The target is a toxin from Mycobacteriales.

Target sequence: MTVSRYTVNITSTARKELAKIVRANAQLGKQLGSAIDALADNPRPHGCKKLQSVEGYRIRVREYRVLYTVSDAAITVQVFRVSKRGAAY

Starting nanobody (VHH) sequence: EVQVVESGGGLVQPGGSLRLSCAASGFSSSSFFLRMGWYRQAPGNQHERVAIIRSDGSTYYPDSVKGRFTISRDNAKNTGYLQMNSLKSEDTAVYYCATAHFDANFKLYAYWGQGTQVTVSS

Here is the predicted structure of the unmutated complex.
């Protein structure tokens, strides 16, 4: 039986990015929040991809990317960026 | 002020059923629901996670209750339910409802009820 659930942390940078999205589009913000929270149960969901230039993964929610790291040893996910696809950084 | 109130606990014989309710209210209009869960604590034990339902409708159950317990939620009423079937003496505990929300700045807050006693005995 799998009993471990990952701790999901969101950096202050990612929280600020999410807050802007929620203010502009509350439904999209909810979709992003739900997708981030779901990483606690499955940090590598279908459709995730490894990042090439930095450690971590990304998932897509509509036109946005959620960038995160996974530590299986610490059972932790850290979301460090949320940005629109094609935007700088 | 956010309030979370459980109800529906009681005394039941082994093999019986109970349905717990969790009413949540008082949230800011700028916060949004993420998940609701049921947890239980028997004397001398730590809290055990019993059932989780997420805002997308997905659920989690530990093996100890899988197939016997079902969590559900009425999103319009901010009310969750735990249907407990085929109850065993090992299910005796205080059952707590907890609900987790993000505020407008994506800070996570969890809110807990005061608990409802479930006793399974012959």
């Amino acid at each position: 039986m799998t009993v471990s659930r990952y701790t999901v942390n969101i950096t202050s940078t990612a929280r600020k990015e999410l807050a802007k999205i929620v203010r502009a589009n509350a439904q999209l913000g909810k979709q992003l929040g739900s997708a981030i929270d779901a990483l606690a149960d499955n940090p590598r969901p279908h459709g995730c991809k490894k990042l090439q230039s930095v450690e971590g993964y990304r998932i897509r929610v509509r036109e946005y990317r959620v960038l995160y790291t996974v530590s299986d040893a610490a059972i932790t996910v850290q979301v460090f960026r949320v940005s629109k696809r094609g935007a700088a950084y | 002020e956010v309030q979370v109130v459980e109800s529906g606990g009681g005394l039941v014989q082994p093999g019986g059923s109970l349905r717990l309710s969790c009413a949540a209210s008082g949230f800011s209009s700028s916060s949004f629901f993420l998940r609701m869960g049921w947890y239980r604590q028997a004397p001398g034990n730590q809290h055990e996670r019993v059932a989780i339902i997420r805002s997308d409708g997905s659920t989690y159950y530990p093996d100890s209750v899988k197939g016997r317990f079902t969590i559900s939620r009425d999103n319009a009423k901010n009310t969750g339910y735990l249907q407990m079937n085929s109850l065993k003496s090992e299910d005796t505990a205080v059952y707590y409802c907890a609900t987790a929300h993000f505020d407008a700045n994506f800070k996570l807050y969890a809110y807990w009820g005061q608990g409802t006693q479930v006793t399974v005995s012959s």

All structures and binding outcomes described here are computed, and none is measured.

## Candidate 1

After F32E/F106D, the binder is predicted to lose affinity relative to the parent sequence, here the starting nanobody. In the parent, Phe32 in CDR1 rests against target Lys30, and Phe106 in CDR3 lies against target Arg15, Leu18 and Val22. The variant cannot be placed reliably on the target. Although the new carboxylates could pair with the basic residues, they probably make poor replacements for rings that cover nonpolar surface.

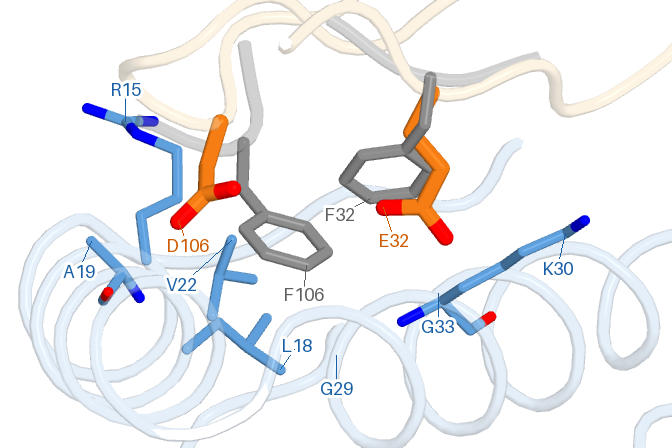
F32E/F106D overlaid on the parent pose near target Arg15, Leu18, Val22 and Lys30, with old side chains in gray, new ones in orange and target residues in blue. Dashes in these pictures mark polar contacts in a single prediction; the text follows the consensus of the predictions, so the two can differ.

## Candidate 2

The computed binding call for L34H/R35K is a loss. Both positions lie in CDR1, where Leu34 contacts target Asp37 and Arg35 forms a salt bridge with it while sitting close to target Arg5. No dependable binding mode emerges for the variant. Lysine keeps the charge but lacks arginine's branched hydrogen-bonding group, and histidine is more polar than leucine, so either substitution could be responsible.

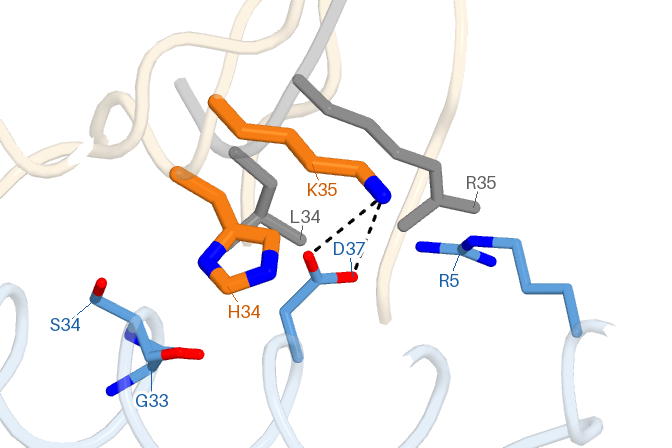
L34H/R35K beside target Arg5, Gly33, Ser34 and Asp37.

## Candidate 3

With L34V/R35Y, the modelled hold of the binder on the target loosens. Valine has less reach toward target Asp37 than leucine, and tyrosine cannot reproduce the salt bridge of binder Arg35. The new contacts are uncertain, but removing a positive charge from beside target Arg5 apparently does not compensate.

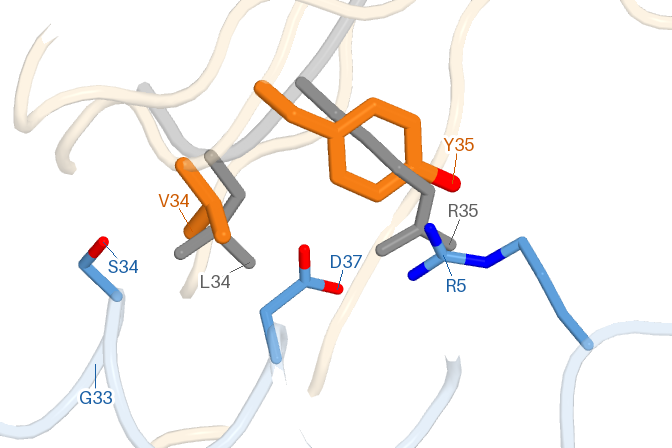
L34V/R35Y with target Arg5, Gly33, Ser34 and Asp37.

## Candidate 4

For the R35Y/N105G/A110D variant, the predicted strength of binding shrinks. In the parent's CDR3, Asn105 only grazes target Arg15 and Ala19, and Ala110 has no stable partner. Loss of the bridge from Arg35 to target Asp37 is therefore the simplest explanation, although the variant's placement is unresolved and glycine may also loosen the loop.

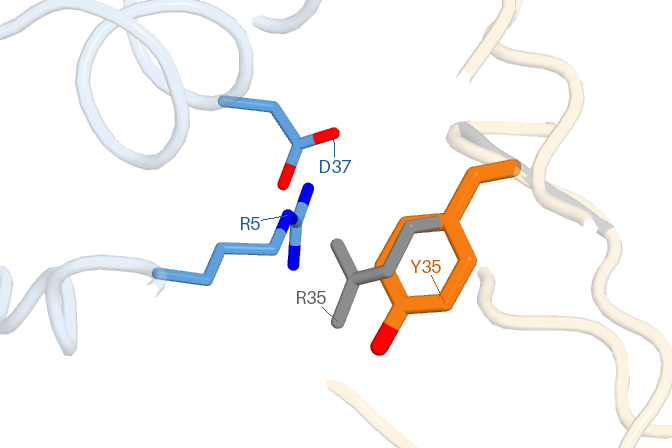
R35Y superimposed on the parent pose, next to target Arg5 and Asp37.

## Candidate 5

After L34S/R35D, the binder is expected to show lower affinity than the parent sequence. Serine removes most of the side chain that meets target Asp37, and aspartate puts a negative charge where that residue had a positive partner. Repulsion is plausible, despite possible attraction to target Arg5, but there is no reliable complex in which to check it.

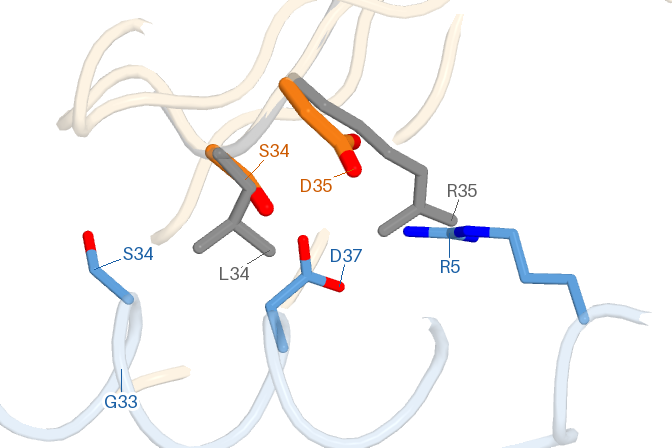
L34S/R35D laid onto the parent pose near target Arg5, Ser34 and Asp37.

## Candidate 6

The predicted binding call for R35I/R54P is a loss. Arg54 in CDR2 forms salt bridges with target Asp37 and Asp41 and contacts target Ala38, so this pair strips away the arginines that engage the acidic patch. Proline may also distort the CDR2 backbone. The variant has no well-defined placement, and the starting nanobody remains the parent sequence.

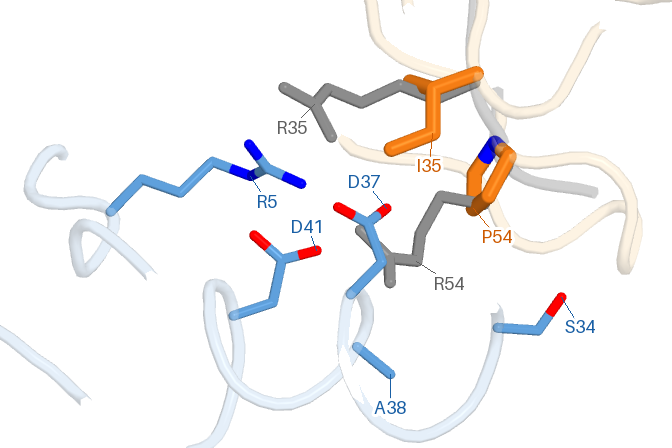
R35I/R54P on the parent pose, with target Arg5, Asp37, Ala38 and Asp41.

## Candidate 7

With F32R/L108I/A110E, the binder's predicted hold tightens. Position 32 exchanges its contact with target Lys30 for one with target Val22. In CDR3, Ile108 brushes target Ile10, where leucine had no steady contact, and Glu110 remains without a partner. Elsewhere, binder Arg54 and Asp56 settle against target Ser34, with Asp56 adding a backbone hydrogen bond. These scattered changes do not single out a cause, and all three substitutions are carried forward.

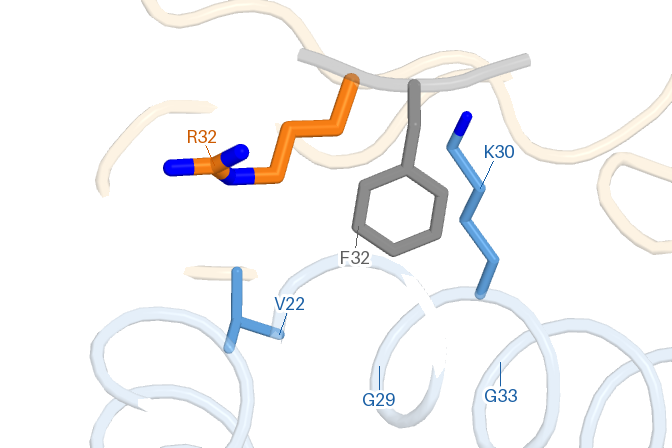
F32R among target Val22, Gly29, Lys30 and Gly33.

## Candidate 8

For the L34G/I108S variant, the computed strength of binding shrinks sharply. In the parent, Leu34 covers target Gly33 and Asp37, while Ile108 lightly meets target Ile10. Both hydrophobic side chains are removed, and the binder no longer adopts a convincing position. Lost packing and a more flexible CDR1 are plausible causes.

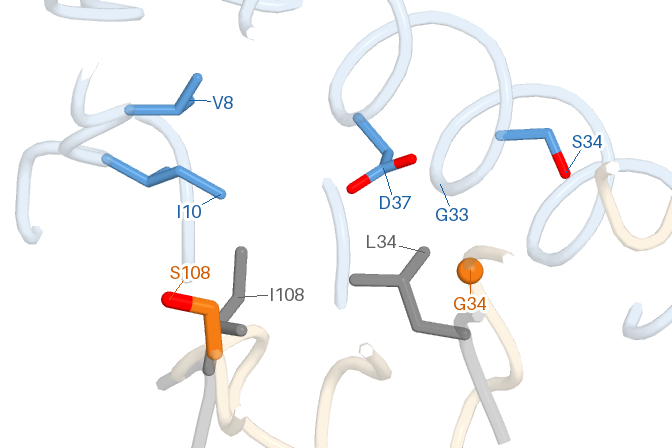
L34G/I108S near target Val8, Ile10, Gly33 and Asp37.

## Candidate 9

After R32T/F106L, the binder is predicted to show near parity in affinity with the parent sequence. Thr32 gives up the contact with target Val22. Leu106 retains target Arg15 and Ala19 and trades Val22 for Leu18, suggesting that an aliphatic side chain can also occupy this patch. Closer contacts from binder Arg49 to target Asp41 and from Ile108 to target Ile10 may offset any cost. The pair is not carried forward.

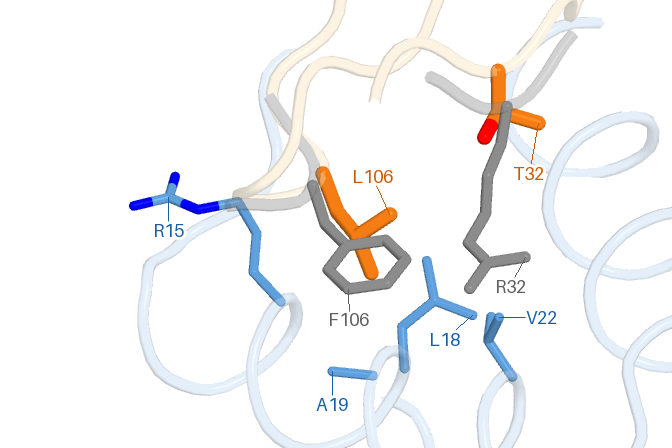
R32T/F106L with target Arg15, Leu18, Ala19 and Val22.

## Candidate 10

The modelled binding call for L34H/R35D/F106E is a large loss. The substitutions alter the leucine against target Gly33 and Asp37, reverse the charge that pairs with Asp37, and replace the ring against target Arg15, Ala19 and Val22 with a carboxylate. No trustworthy complex results, probably because the acidic and nonpolar patches both lose suitable partners.

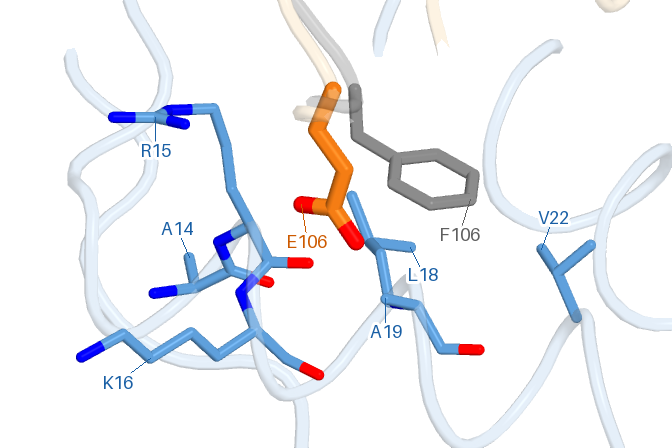
F106E overlaid on the parent pose beside target Arg15, Leu18, Ala19 and Val22.

## Candidate 11

With R35H/R54S, the binder's hold is predicted to loosen greatly. Histidine is mostly uncharged at neutral pH and serine is short and neutral, so neither is likely to replace the arginine salt bridges to target Asp37 and Asp41. The variant's contacts cannot be assigned, but the result agrees with candidate 6 without the complication of a proline.

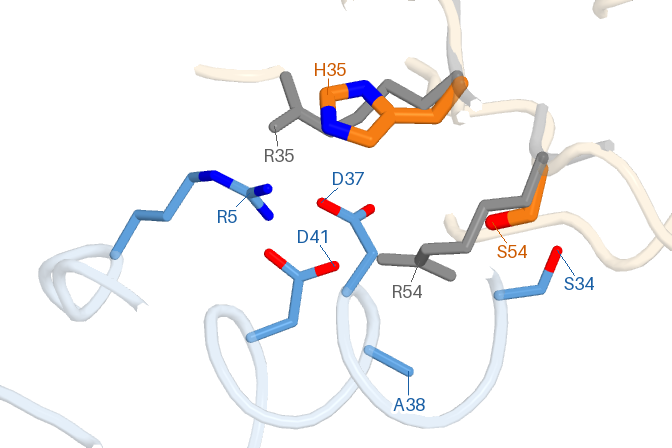
R35H/R54S superimposed on the parent pose near target Arg5, Ser34, Asp37 and Asp41.

## Candidate 12

For the R32F/D56Y variant, the predicted strength of binding grows substantially. The restored Phe32 spans target Val22, Ala26 and Lys30, whereas arginine met only Val22. In CDR2, Asp56 had hydrogen-bonded to target Ser34; Tyr56 instead lies along target Lys30 and Gln31 and hydrogen-bonds to the side chain and backbone of target Gln27.

Binder Ala104 and Asn105 also gain hydrogen bonds to target Arg23, while Ser55 loses its bond to target Ser34. Broader coverage of the helical surface by the rings may explain the gain, though neither substitution is tested alone. Both enter the parent sequence.

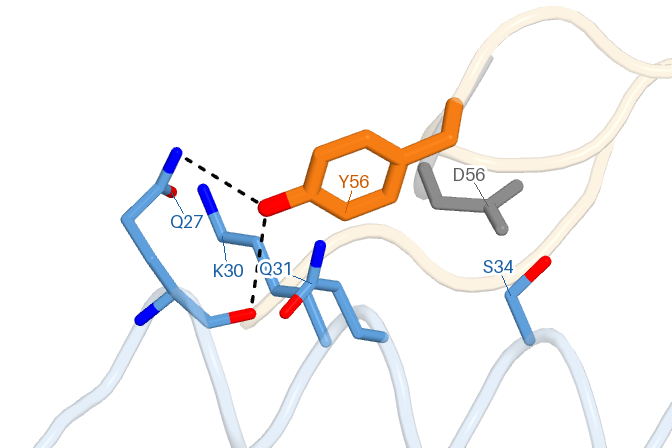
D56Y alongside target Gln27, Lys30, Gln31 and Ser34.

## Candidate 13

After F102N/E110N, the binder is expected to show a large loss in affinity. Phe102 in CDR3 sits against target Val22 and Lys30, whereas Glu110 makes no lasting contact. The variant cannot be positioned with confidence. Replacing the ring with a small polar amide is the likelier cause, although an indirect effect of position 110 is not excluded.

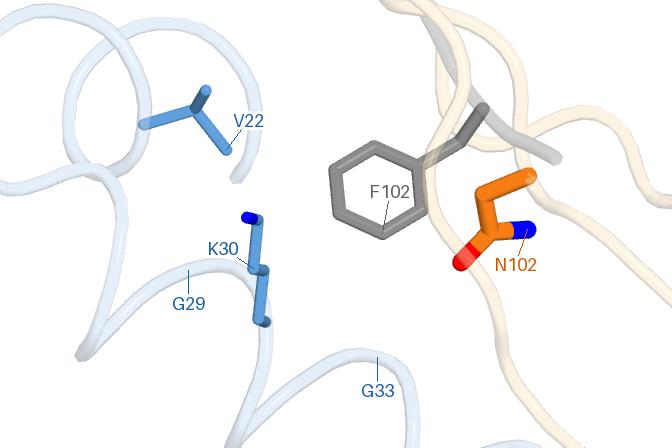
F102N near target Val22, Gly29, Lys30 and Gly33.

## Candidate 14

The computed binding call for F32L/Y56G is a large loss. Leu32 only skims target Val22 and Lys30 and no longer reaches Ala26. Gly56 keeps none of tyrosine's contacts with target Gln27, Lys30 and Gln31. Both substitutions thin the interface around target Lys30, which probably accounts for the result, but their shares cannot be separated.

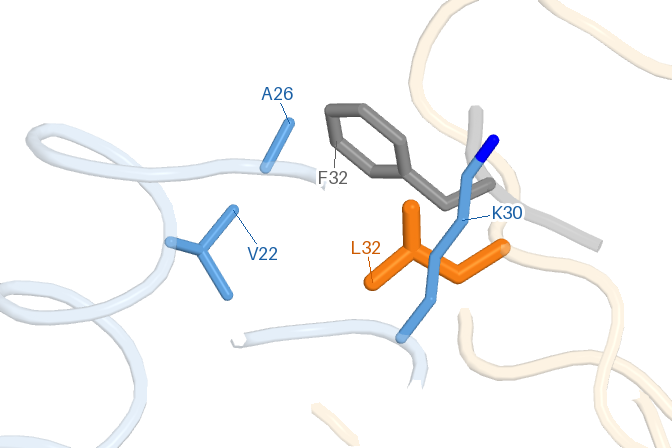
F32L facing target Val22, Ala26 and Lys30.

## Candidate 15

With L34V/Y56D/I108G, the modelled hold on the target loosens. Val34 keeps target Asp37 but loses Gly33, and Gly108 gives up a marginal contact with target Ile10. Asp56 replaces tyrosine's packing and hydrogen bonds with a faint touch on target Ser34. Binder Phe102 also moves from target Val22 to Ile10 and Gly33. The smaller side chains appear to fit the surface less fully.

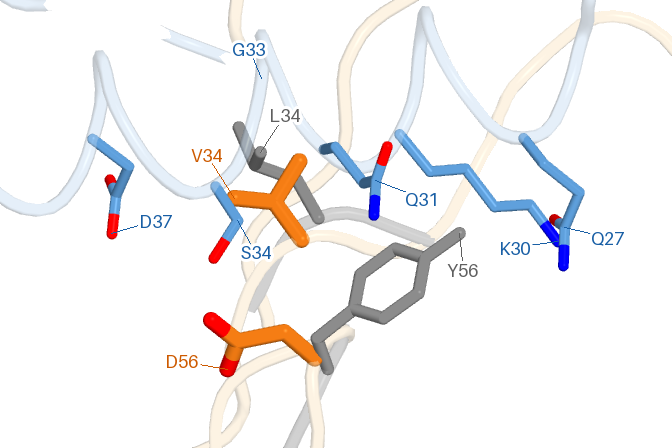
L34V/Y56D with target Gln27, Lys30, Gln31, Gly33, Ser34 and Asp37.

## Candidate 16

For the A104G/N105D variant, the expected strength of binding falls steeply. The hydrogen bonds from binder Ala104 and Asn105 to target Arg23 disappear, and Asp105 makes a backbone hydrogen bond with target Arg15 instead of pairing with Arg23. The binder shifts, weakening its packing against target Ala26 and Asp37. This CDR3 segment may help set the orientation of the whole nanobody, a role that an added negative charge does not secure.

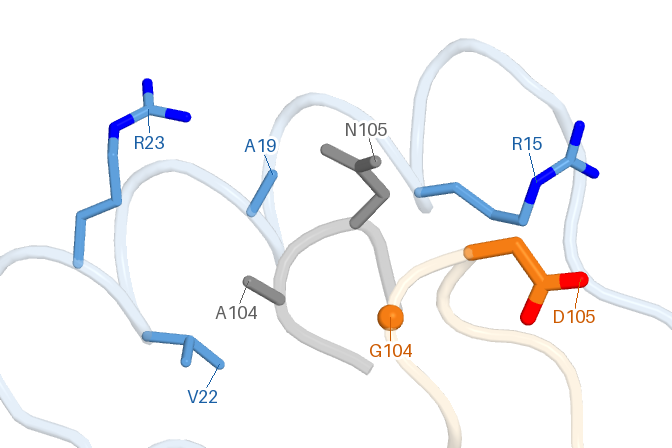
A104G/N105D beside target Arg15, Ala19, Val22 and Arg23.

## Candidate 17

After Y56V/A104K, the binder is predicted to gain affinity over the parent sequence. Val56 gives up the hydrogen bonds to target Gln27 and nestles against target Gln31 and Ser34, while binder Arg54 and Ser55 regain their contacts with Ser34. A compact side chain may let CDR2 sit closer to the helix. Lys104 preserves the backbone hydrogen bond to target Arg23, and its contacts reveal no further benefit. Both substitutions are carried forward.

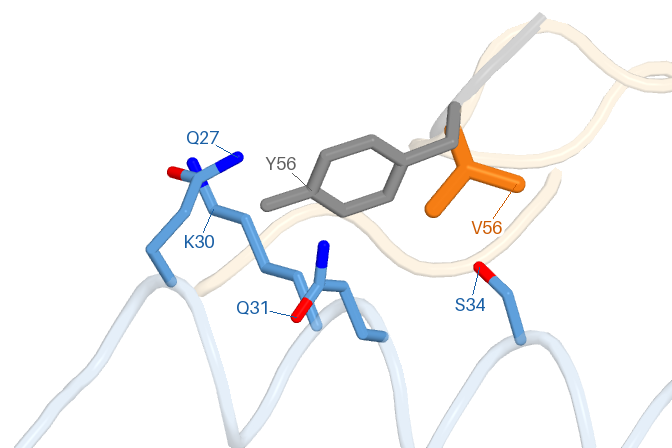
Y56V next to target Gln27, Lys30, Gln31 and Ser34.

## Candidate 18

The predicted binding call for L34V/R54N is a large loss. Asn54 retains neither arginine's salt bridges to target Asp37 and Asp41 nor its packing against target Ser34 and Ala38. Val34 again loses target Gly33, and the binder shifts, drawing Val56 away from target Gln31 and Ser34. The missing arginine is probably the main cause, although every candidate containing L34V is predicted to bind less well than its parent.

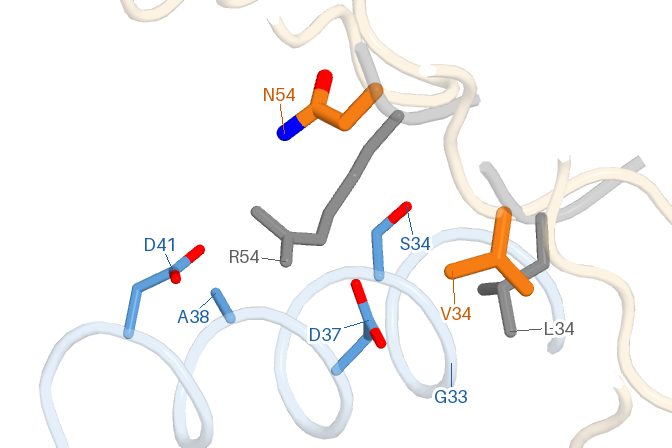
L34V/R54N near target Gly33, Ser34, Asp37, Ala38 and Asp41.

## Final design and target preferences

The best design is candidate 17, which differs from the start by D56V/A104K/L108I/A110E and is predicted to bind far more strongly, with a confidently modelled interface.

Final sequence: EVQVVESGGGLVQPGGSLRLSCAASGFSSSSFFLRMGWYRQAPGNQHERVAIIRSVGSTYYPDSVKGRFTISRDNAKNTGYLQMNSLKSEDTAVYYCATAHFDKNFKIYEYWGQGTQVTVSS

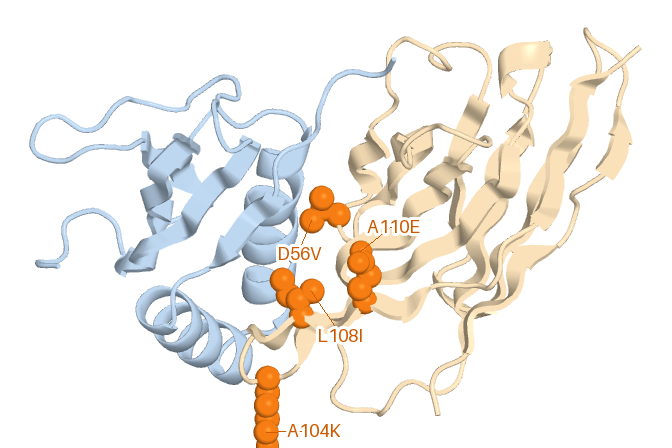
The final complex, with the target in pale blue, the binder in pale orange and side chains that differ from the start as orange spheres.

Because every candidate combines substitutions, the preferences at single positions are inferences. At the acidic patch formed by target Asp37 and Asp41, the predictions favor arginine at binder positions 35 and 54, with Leu34 covering target Gly33 and Asp37. Binder Arg49, in the framework, and Tyr60 also engage target Asp41.

On the nonpolar surface around target Val22, the predictions favor large hydrophobic side chains. Binder Phe32 and Phe102 lie between target Val22 and Lys30, and Phe106 reaches target Ile10, Leu18, Val22 and Gly33. Leucine appears tolerated at 106, and position 32 depends on context, since arginine and threonine occur there in variants that match or surpass their parents.

Binder position 56 does best with an uncharged side chain that packs against the helix, either valine or tyrosine, with valine also accommodating the bond from Ser55 to target Ser34. Alanine or lysine at 104, together with Asn105, preserves the hydrogen bonds to target Arg23. Binder Ile108 and Glu110 have no clear direct role.

The predictions disfavor variants that replace binder Arg35 or Arg54, shorten Leu34, put acidic or small polar residues in place of Phe102 or Phe106, or introduce glycine at the contacting loop positions.